The target is a SAM domain-containing protein from Rhizophagus: MSSSASTSTDPLFEEVKGYSTEQLITYLQTKIFNFKENDFTILRNQRINGQAIVTMTQKEFSNPPFNFIYELARNLSNLIARLNNQNTSYKCLD

The starting binder is an antibody Fv, with heavy (HC) and light (LC) chains each numbered sequentially: VH: QVQLQQSGAELVRPGVSVRISCKGSGYTFTDYVMHWVKQSHAKSLEWIGVINPEKGQTRFNQKFTGKATMTVDKSSSTAYMELARLTSEDSAIYYCARDYNVYLDYWGQGTSVTVSS VL: DIVMTQSHKFMSTSVGDRVSITCKASQDIYAGLAWYQQKPGQSPKLLIYWASKRYTGVPDRFTGSGSGTDYTLTISSVQAEDLALYYCQQSYSTTWTFGGGTKLEIK

Backbone model:
């Protein structure tokens, strides 16, 4: 395989993309403090893993089947943007 | 290079409070959550909690609720933990530690707290 | 809370030997496990994360394995500088917990 890694690729981003659903939930709990158990249940039921979540948008999180509240959807979107962009200016979460 | 520099040892009497500082350098302080860990003299490790340095949000081990409080000063890149109403059971080494991929990749040098009558 | 059990508090070995340190979780933690090394007079250092991934700069002789509730840190050829306390730690639950530690002594 050609490596997907480049000088601009964040090693943490590549690790997160490889997460199973349970690994992803473990990671999210450390970064986003306002998750609820029902939110994790939705992620499990939809089988969202690291590869899926890094492509998702705030709008998707706010709509069925997730229906996450605005603050959670925004926090997830900000985290995903930070991981994709390698820029540290907004890596900390609410 | 990443460093976490903690405040010096504390020798105190029962009933007082202490505040431990942890200054981060060599990285963007507000980009990483900061954890606090207690190491007893018997060498057991206990997770105390975590603070988001950008927003100040905290999460605690229930055992330490009411015992420990956490704050940050973003302008000085310093995290603080205050331990209230100290007893001999609080005598320990206290570490701050930076989160890496849900695990603690850099630790402060530790702050020894000794509570004696 | 998830209880992390390291059944051996002390292990004695010789340079060049292979040693395995075990850690058992009271429930499935889905590989949400790290291993730390604490040498005398030092802070803990991260060795292994996600049960089997070696942290940057950690020698190849350290390997992590396991799944479910049973995890192992293996040192394939023990060196004198490996004299340390070794802790496992789970991050799966919202309350992180550590094993009791295993002190590796080198003869």
């Amino acid at each position: 395989m050609s490596s997907s890694a480049s000088t601009s690729t964040d090693p943490l981003f590549e690790e997160v993309k490889g997460y199973s659903t349970e690994q992803l939930i473990t990671y999210l709990q450390t970064k986003i403090f306002n998750f609820k158990e029902n939110d994790f249940t939705i992620l499990r039921n939809q089988r969202i893993n690291g590869q899926a979540i890094v492509t998702m948008t705030q709008k998707e999180f706010s709509n069925p089947p997730f229906n996450f509240i605005y603050e959670l959807a925004r926090n997830l979107s900000n985290l995903i943007a930070r991981l994709n962009n390698q820029n540290t200016s907004y890596k900390c979460l609410d | 290079q990443v460093q976490l520099q903690q405040s010096g040892a504390e020798l105190v009497r029962p009933g007082v409070s202490v505040r431990i500082s942890c200054k981060g350098s060599g990285y963007t302080f507000t980009d990483y959550v900061m954890h606090w860990v207690k190491q007893s003299h018997a060498k057991s490790l206990e997770w105390i909690g975590v603070i988001n340095p950008e927003k100040g949000q905290t999460r605690f081990n229930q055992k330490f609720t009411g015992k420990a409080t956490m704050t940050v000063d973003k302008s000085s890149s310093t995290a603080y933990m205050e331990l209230a109403r100290l007893t001999s059971e609080d005598s320990a080494i206290y570490y701050c530690a930076r989160d890496y991929n849900v695990y603690l990749d850099y630790w402060g040098q530790g702050t020894s707290v000794t509570v004696s009558s | 809370d998830i209880v992390m059990t390291q059944s051996h508090k002390f292990m004695s070995t010789s340079v060049g030997d292979r040693v395995s340190i075990t850690c058992k979780a009271s429930q499935d933690i889905y590989a949400g496990l790290a291993w730390y090394q604490q040498k005398p007079g030092q802070s803990p250092k991260l060795l292994i994360y996600w049960a089997s991934k070696r942290y940057t700069g950690v020698p190849d002789r350290f390997t992590g394995s396991g799944s479910g509730t049973d995890y192992t840190l293996t040192i394939s050829s023990v060196q004198a500088e490996d004299l340390a306390l070794y802790y496992c730690q789970q991050s799966y639950s919202t309350t992180w917990t550590f094993g009791g530690g295993t002190k590796l002594e080198i003869k």

All structures and effects on binding are computed estimates, and none has been tested experimentally.

## Round 1

Computationally, the binder carrying HC D31H and HC N101W binds far less favorably than the starting design, which remains the reference. In CDR-H3, HC N101 hydrogen-bonds to target E15 and Y19 and rests against target L12, whereas HC D31 only grazes target R82. The variant cannot be placed reliably. A bulky indole may disrupt the asparagine's polar contacts, although neither swap is isolated.

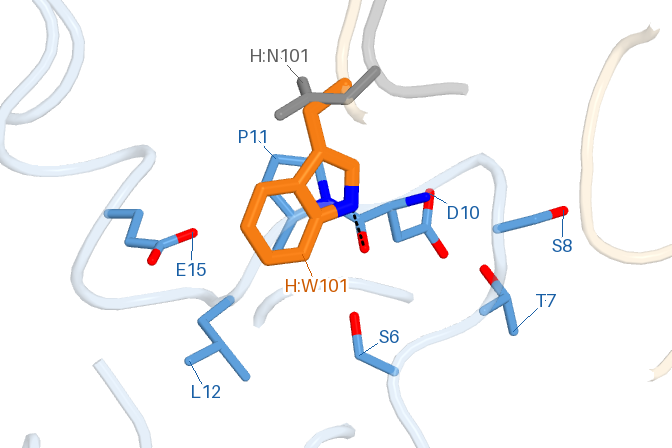
HC N101W near target L12 and E15, with the old side chain gray, the new one orange and target residues blue. Here and below, any dashes link polar atoms that lie close in one sampled model; some don't hold up in repeat predictions, and the text doesn't count them.

## Round 2

Predicted binding under HC N52I and HC D99Y is greatly impaired. In the reference, HC N52 lies against target F33, and HC D99 forms a salt bridge with target K31. No dependable binding mode emerges, leaving unclear whether altered charge, bulk or shape is responsible.

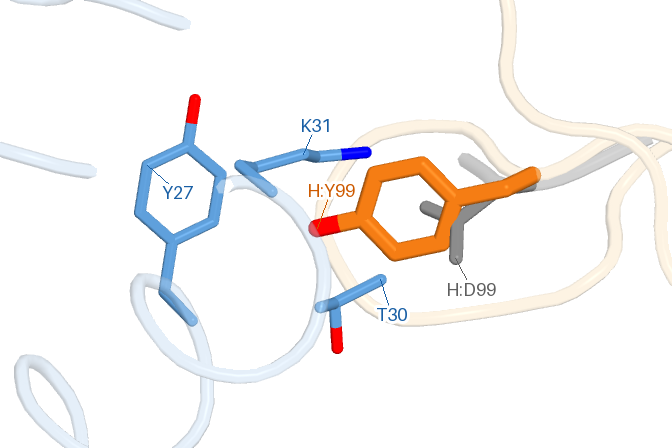
HC D99Y, superposed on the reference pose, near target Y27, T30 and K31.

## Round 3

Grafting HC R59N, HC Y100A and LC Y30N onto the reference greatly loosens its modeled grip. HC R59 hydrogen-bonds to the backbone of target Q29, LC Y30 meets target E22, and HC Y100 skims target E15. The shorter replacements may fall out of reach, but the variant's placement is too uncertain to tell.

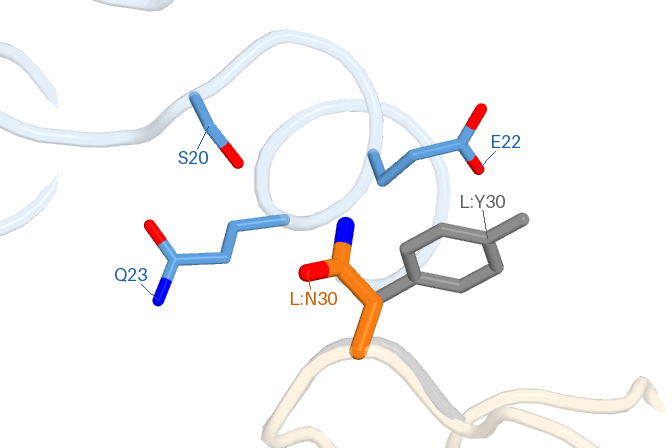
LC Y30N, superposed on the reference pose, near target E22 and Q23.

## Round 4

In the variant with HC D31E, N52S and D99L, predicted recognition of the target improves, making it the new reference. HC L99 gives up the salt bridge to target K31 and packs against target T30, whose methyl group offers a nonpolar surface. The binder shifts: HC V50, S52 and Q57 in CDR-H2 now meet target I32 instead of F33, and HC N101 moves from target L12 to P11. HC E31 makes no lasting contact. The salt bridge appears dispensable, though no single swap can be credited.

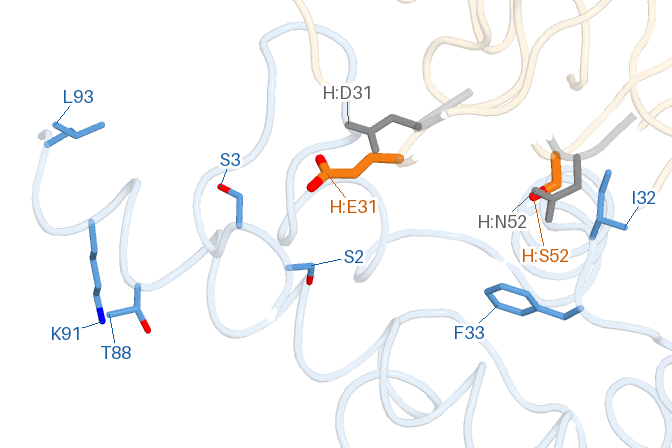
HC D31E and N52S, with target residues including I32 and F33.

## Round 5

The binder carrying HC Y32L and LC Y30I is computed to bind far less favorably than the reference. The tyrosines lie against target T7 and E22, respectively, and the variant has no trustworthy pose. Purely aliphatic side chains may suit these polar neighbors poorly.

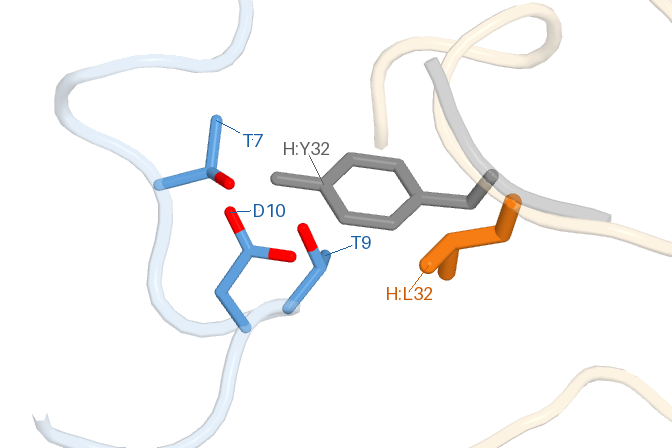
HC Y32L near target T7, T9 and D10.

## Round 6

Under HC D105Y, predicted binding is impaired. Neither side chain at this CDR-H3 position touches the target consistently, yet the binder shifts. CDR-H2 exchanges target I32 for F33, and LC Y92 loses its hydrogen bond to target E22. The effect appears indirect, and the contacts do not explain its origin.

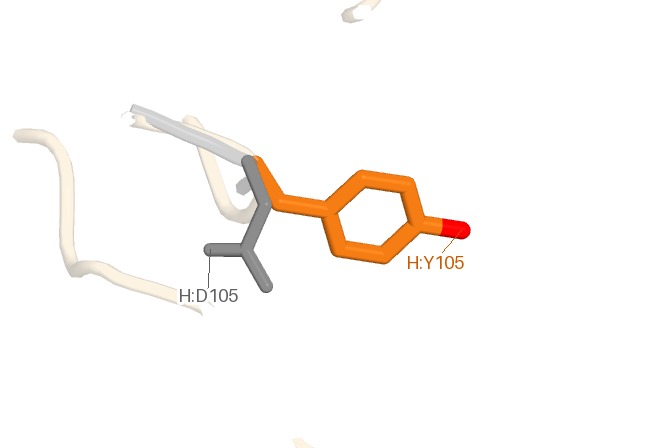
HC D105Y, with the reference superposed on the new pose and no target residue close enough to draw.

## Round 7

Introducing HC K55Y leaves the modeled grip about the same, and the swap is not retained. The CDR-H2 lysine forms a salt bridge with target E71, while tyrosine finds no consistent partner. This bridge therefore seems to contribute little, as is common for ion pairs exposed to water.

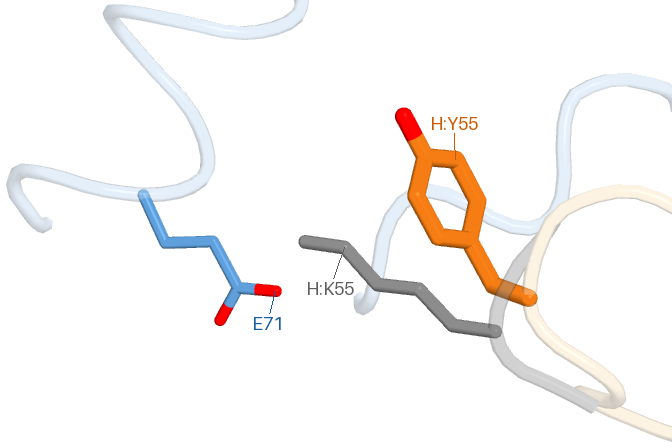
HC K55Y near target E71.

## Round 8

In the HC N101P variant, predicted recognition is far poorer than in the reference. HC N101 makes a backbone-to-backbone hydrogen bond with target T9, rests on target P11 and hydrogen-bonds to target E15 and Y19. Proline lacks both the side-chain amide and the backbone NH, and it constrains the loop. Disruption of this network plausibly explains why no reliable complex is obtained.

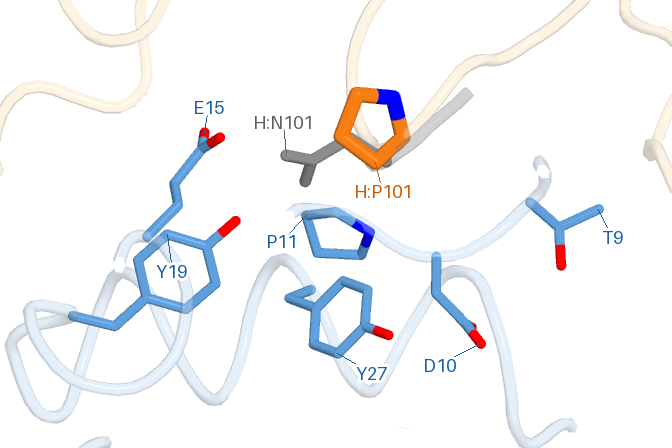
HC N101P near target T9, P11, E15 and Y19.

## Round 9

Computationally, the binder carrying HC N101Y, LC Y49K and LC Y92N binds much less favorably than the reference. The swaps replace the asparagine at the center of that network, a framework tyrosine that brushes target E15, and a CDR-L3 tyrosine that packs against and hydrogen-bonds to target E22. The resulting pose is uncertain, perhaps because two polar anchors change at once.

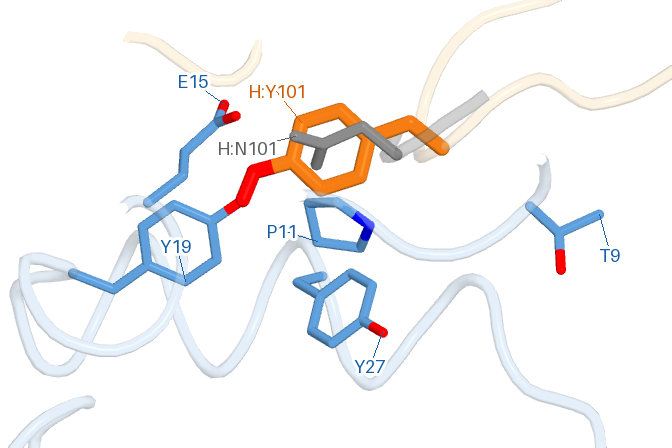
HC N101Y near target E15, Y19 and Y27.

## Round 10

Predicted binding under HC Y100R, HC V102T and LC T94I is severely impaired. HC Y100 packs against target T9, whereas arginine only grazes target T7 and S8. HC T102 retains valine's contacts with target Y27 and T30 but loses T26, and HC Q57 leaves target I32. LC position 94 stays marginal to target Q29. Reduced CDR-H3 packing, with a hydroxyl replacing a methyl at HC 102, is a plausible cause.

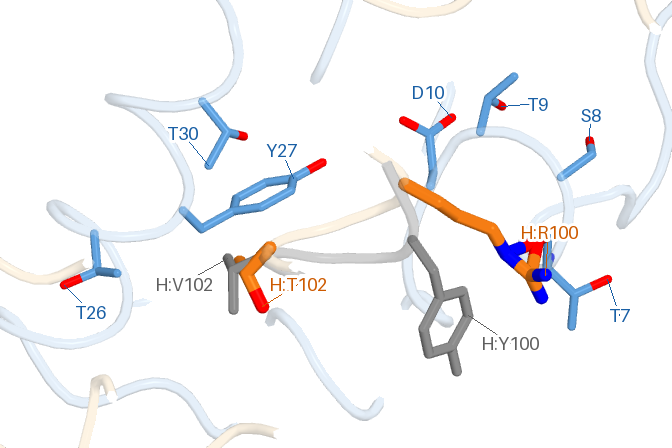
HC V102T and Y100R near target T9, T26, Y27 and T30.

## Round 11

Grafting HC E31D, L99E and N101P onto the reference sharply loosens its predicted grip. HC E31 has no steady partner to lose, but HC L99E puts a charge where leucine meets target T30. The variant cannot be positioned with confidence. Proline alone has the same effect in round 8, so little can be inferred about the other swaps.

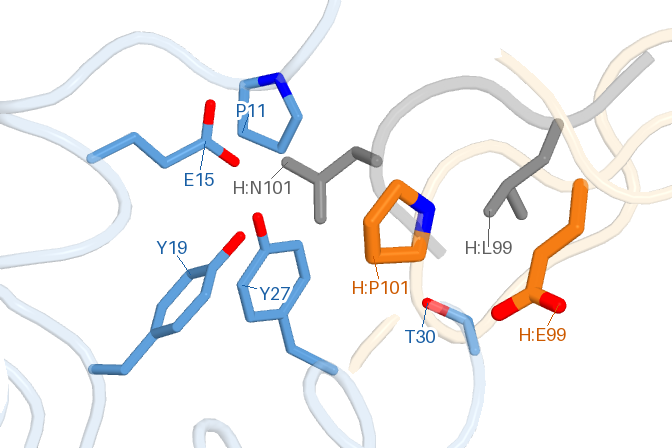
HC N101P and L99E near target E15, Y19 and T30.

## Round 12

In the HC Y32E variant, modeled recognition improves, and this design becomes the reference. The CDR-H1 tyrosine lies against target T7, whereas glutamate both packs against and hydrogen-bonds to target T9. A carboxylate is a good acceptor for threonine's hydroxyl or backbone NH, so the added bond likely explains the gain. The leucine of round 5 offers no such group.

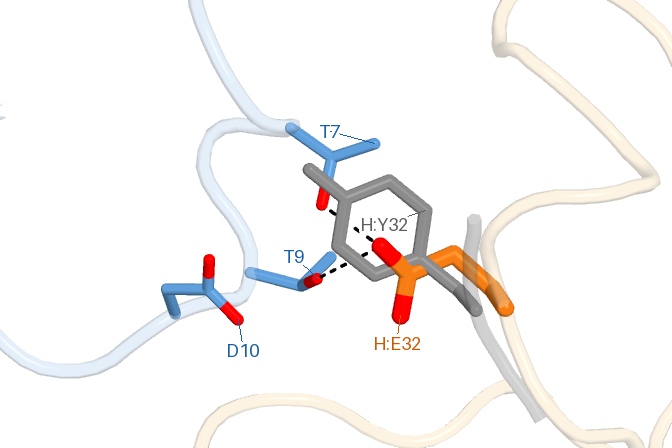
HC Y32E near target T7, T9 and D10.

## Round 13

The binder carrying HC E31G and LC Y30K is predicted to bind less favorably than the reference. HC position 31 still lacks a regular partner, and LC K30 still meets target E22, without forming a salt bridge. The pose shifts, bringing LC T94 onto target Q29 but separating LC Y92 from target E22 and breaking the backbone bond between HC N101 and target T9. These secondary losses may account for the decline.

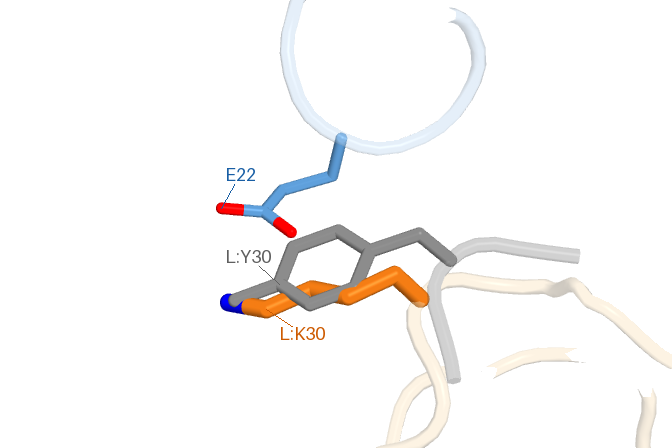
LC Y30K near target E22.

## Round 14

Under HC V33T, HC R98N and LC Y92V, computed binding is impaired. HC position 33 remains peripheral, while HC N98 loses arginine's packing against target T9. LC V92 forfeits both interactions with target E22 and instead bonds through its backbone to target Q29. The binder also moves, placing HC K55 near target R74. Lost contacts and charge repulsion could both contribute.

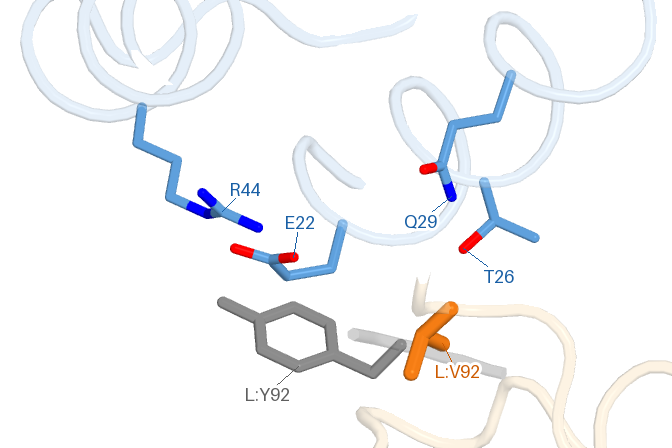
LC Y92V near target E22, T26 and Q29.

## Round 15

Adding HC R59T, HC L99I and LC Y92P to the reference loosens its modeled grip. HC I99 preserves packing against target T30, but HC T59 loses the bond to the target Q29 backbone, and LC P92 loses target E22. Elsewhere, HC V50 leaves target I32, and HC E32 approaches the like-charged target D10. The missing hydrogen bonds are plausible, though unisolated, causes.

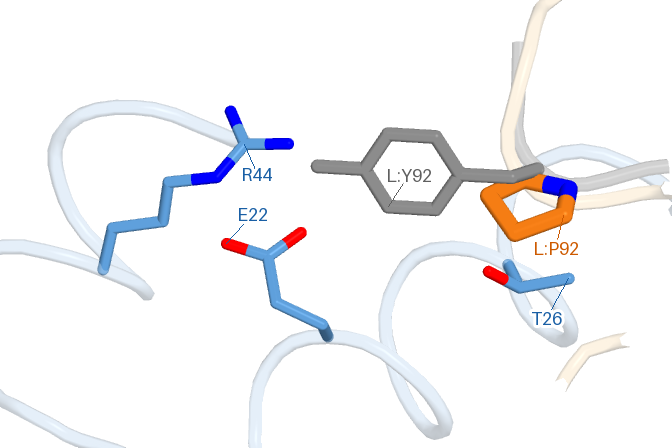
LC Y92P near target E22, T26 and R44.

## Round 16

In the variant with HC Y100A and LC S91Y, predicted recognition improves over the reference, and both swaps are kept. HC A100 still touches target T9, suggesting that the ring is unnecessary. LC Y91 packs against target T26, which the smaller serine scarcely reaches. HC V33, V50 and S52 settle against target F33, while the contacts with target I32 and the bond from HC N101 to target E15 disappear. The new packing may outweigh these losses, but the two swaps' contributions cannot be separated.

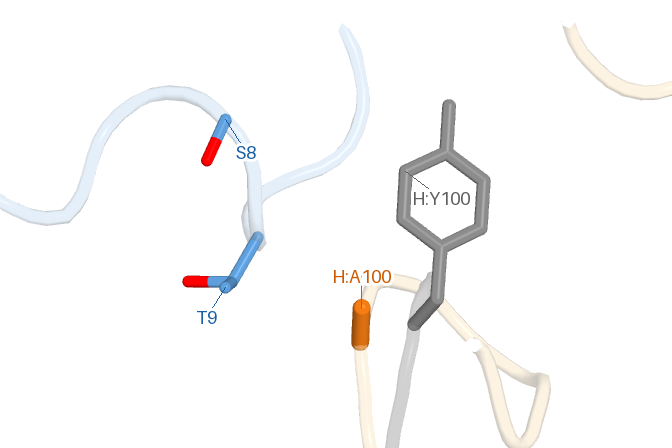
HC Y100A near target S8 and T9.

## Final design and interface preferences

The best design carries HC D31E, Y32E, N52S, D99L and Y100A with LC S91Y. Its interface is modeled confidently, and it is predicted to bind far better than the start.

Its sequence is: VH: QVQLQQSGAELVRPGVSVRISCKGSGYTFTEEVMHWVKQSHAKSLEWIGVISPEKGQTRFNQKFTGKATMTVDKSSSTAYMELARLTSEDSAIYYCARLANVYLDYWGQGTSVTVSS VL: DIVMTQSHKFMSTSVGDRVSITCKASQDIYAGLAWYQQKPGQSPKLLIYWASKRYTGVPDRFTGSGSGTDYTLTISSVQAEDLALYYCQQYYSTTWTFGGGTKLEIK

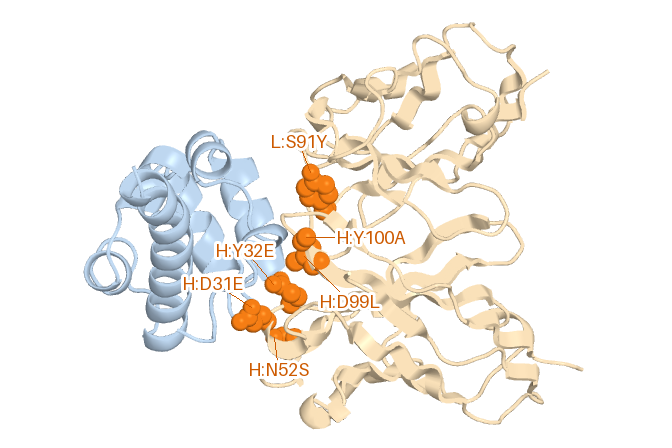
The final complex, with the target pale blue, the binder pale orange and side chains that differ from the start as orange spheres.

The predictions favor hydrogen bonding around target T9, supplied by glutamate at HC 32 and the backbone of asparagine at HC 101. Along the target helix spanning E22 to T30, they favor nonpolar HC L99 and V102 and aromatic LC Y30, W50, Y91 and Y92. LC Y92 and HC R59 add hydrogen bonds to target E22 and Q29, respectively. Small side chains suffice at HC 100 and at HC 52, which joins HC V33, V50 and Q57 around target F33.

Salt bridges to target K31 and E71 appear optional. The models disfavor proline at HC 101 and tyrosine at HC 105, each tested alone. Every variant replacing HC R59, HC N101, HC V102, LC Y30 or LC Y92 also fares worse, so the predictions support keeping these residues, although most of that evidence comes from combined swaps.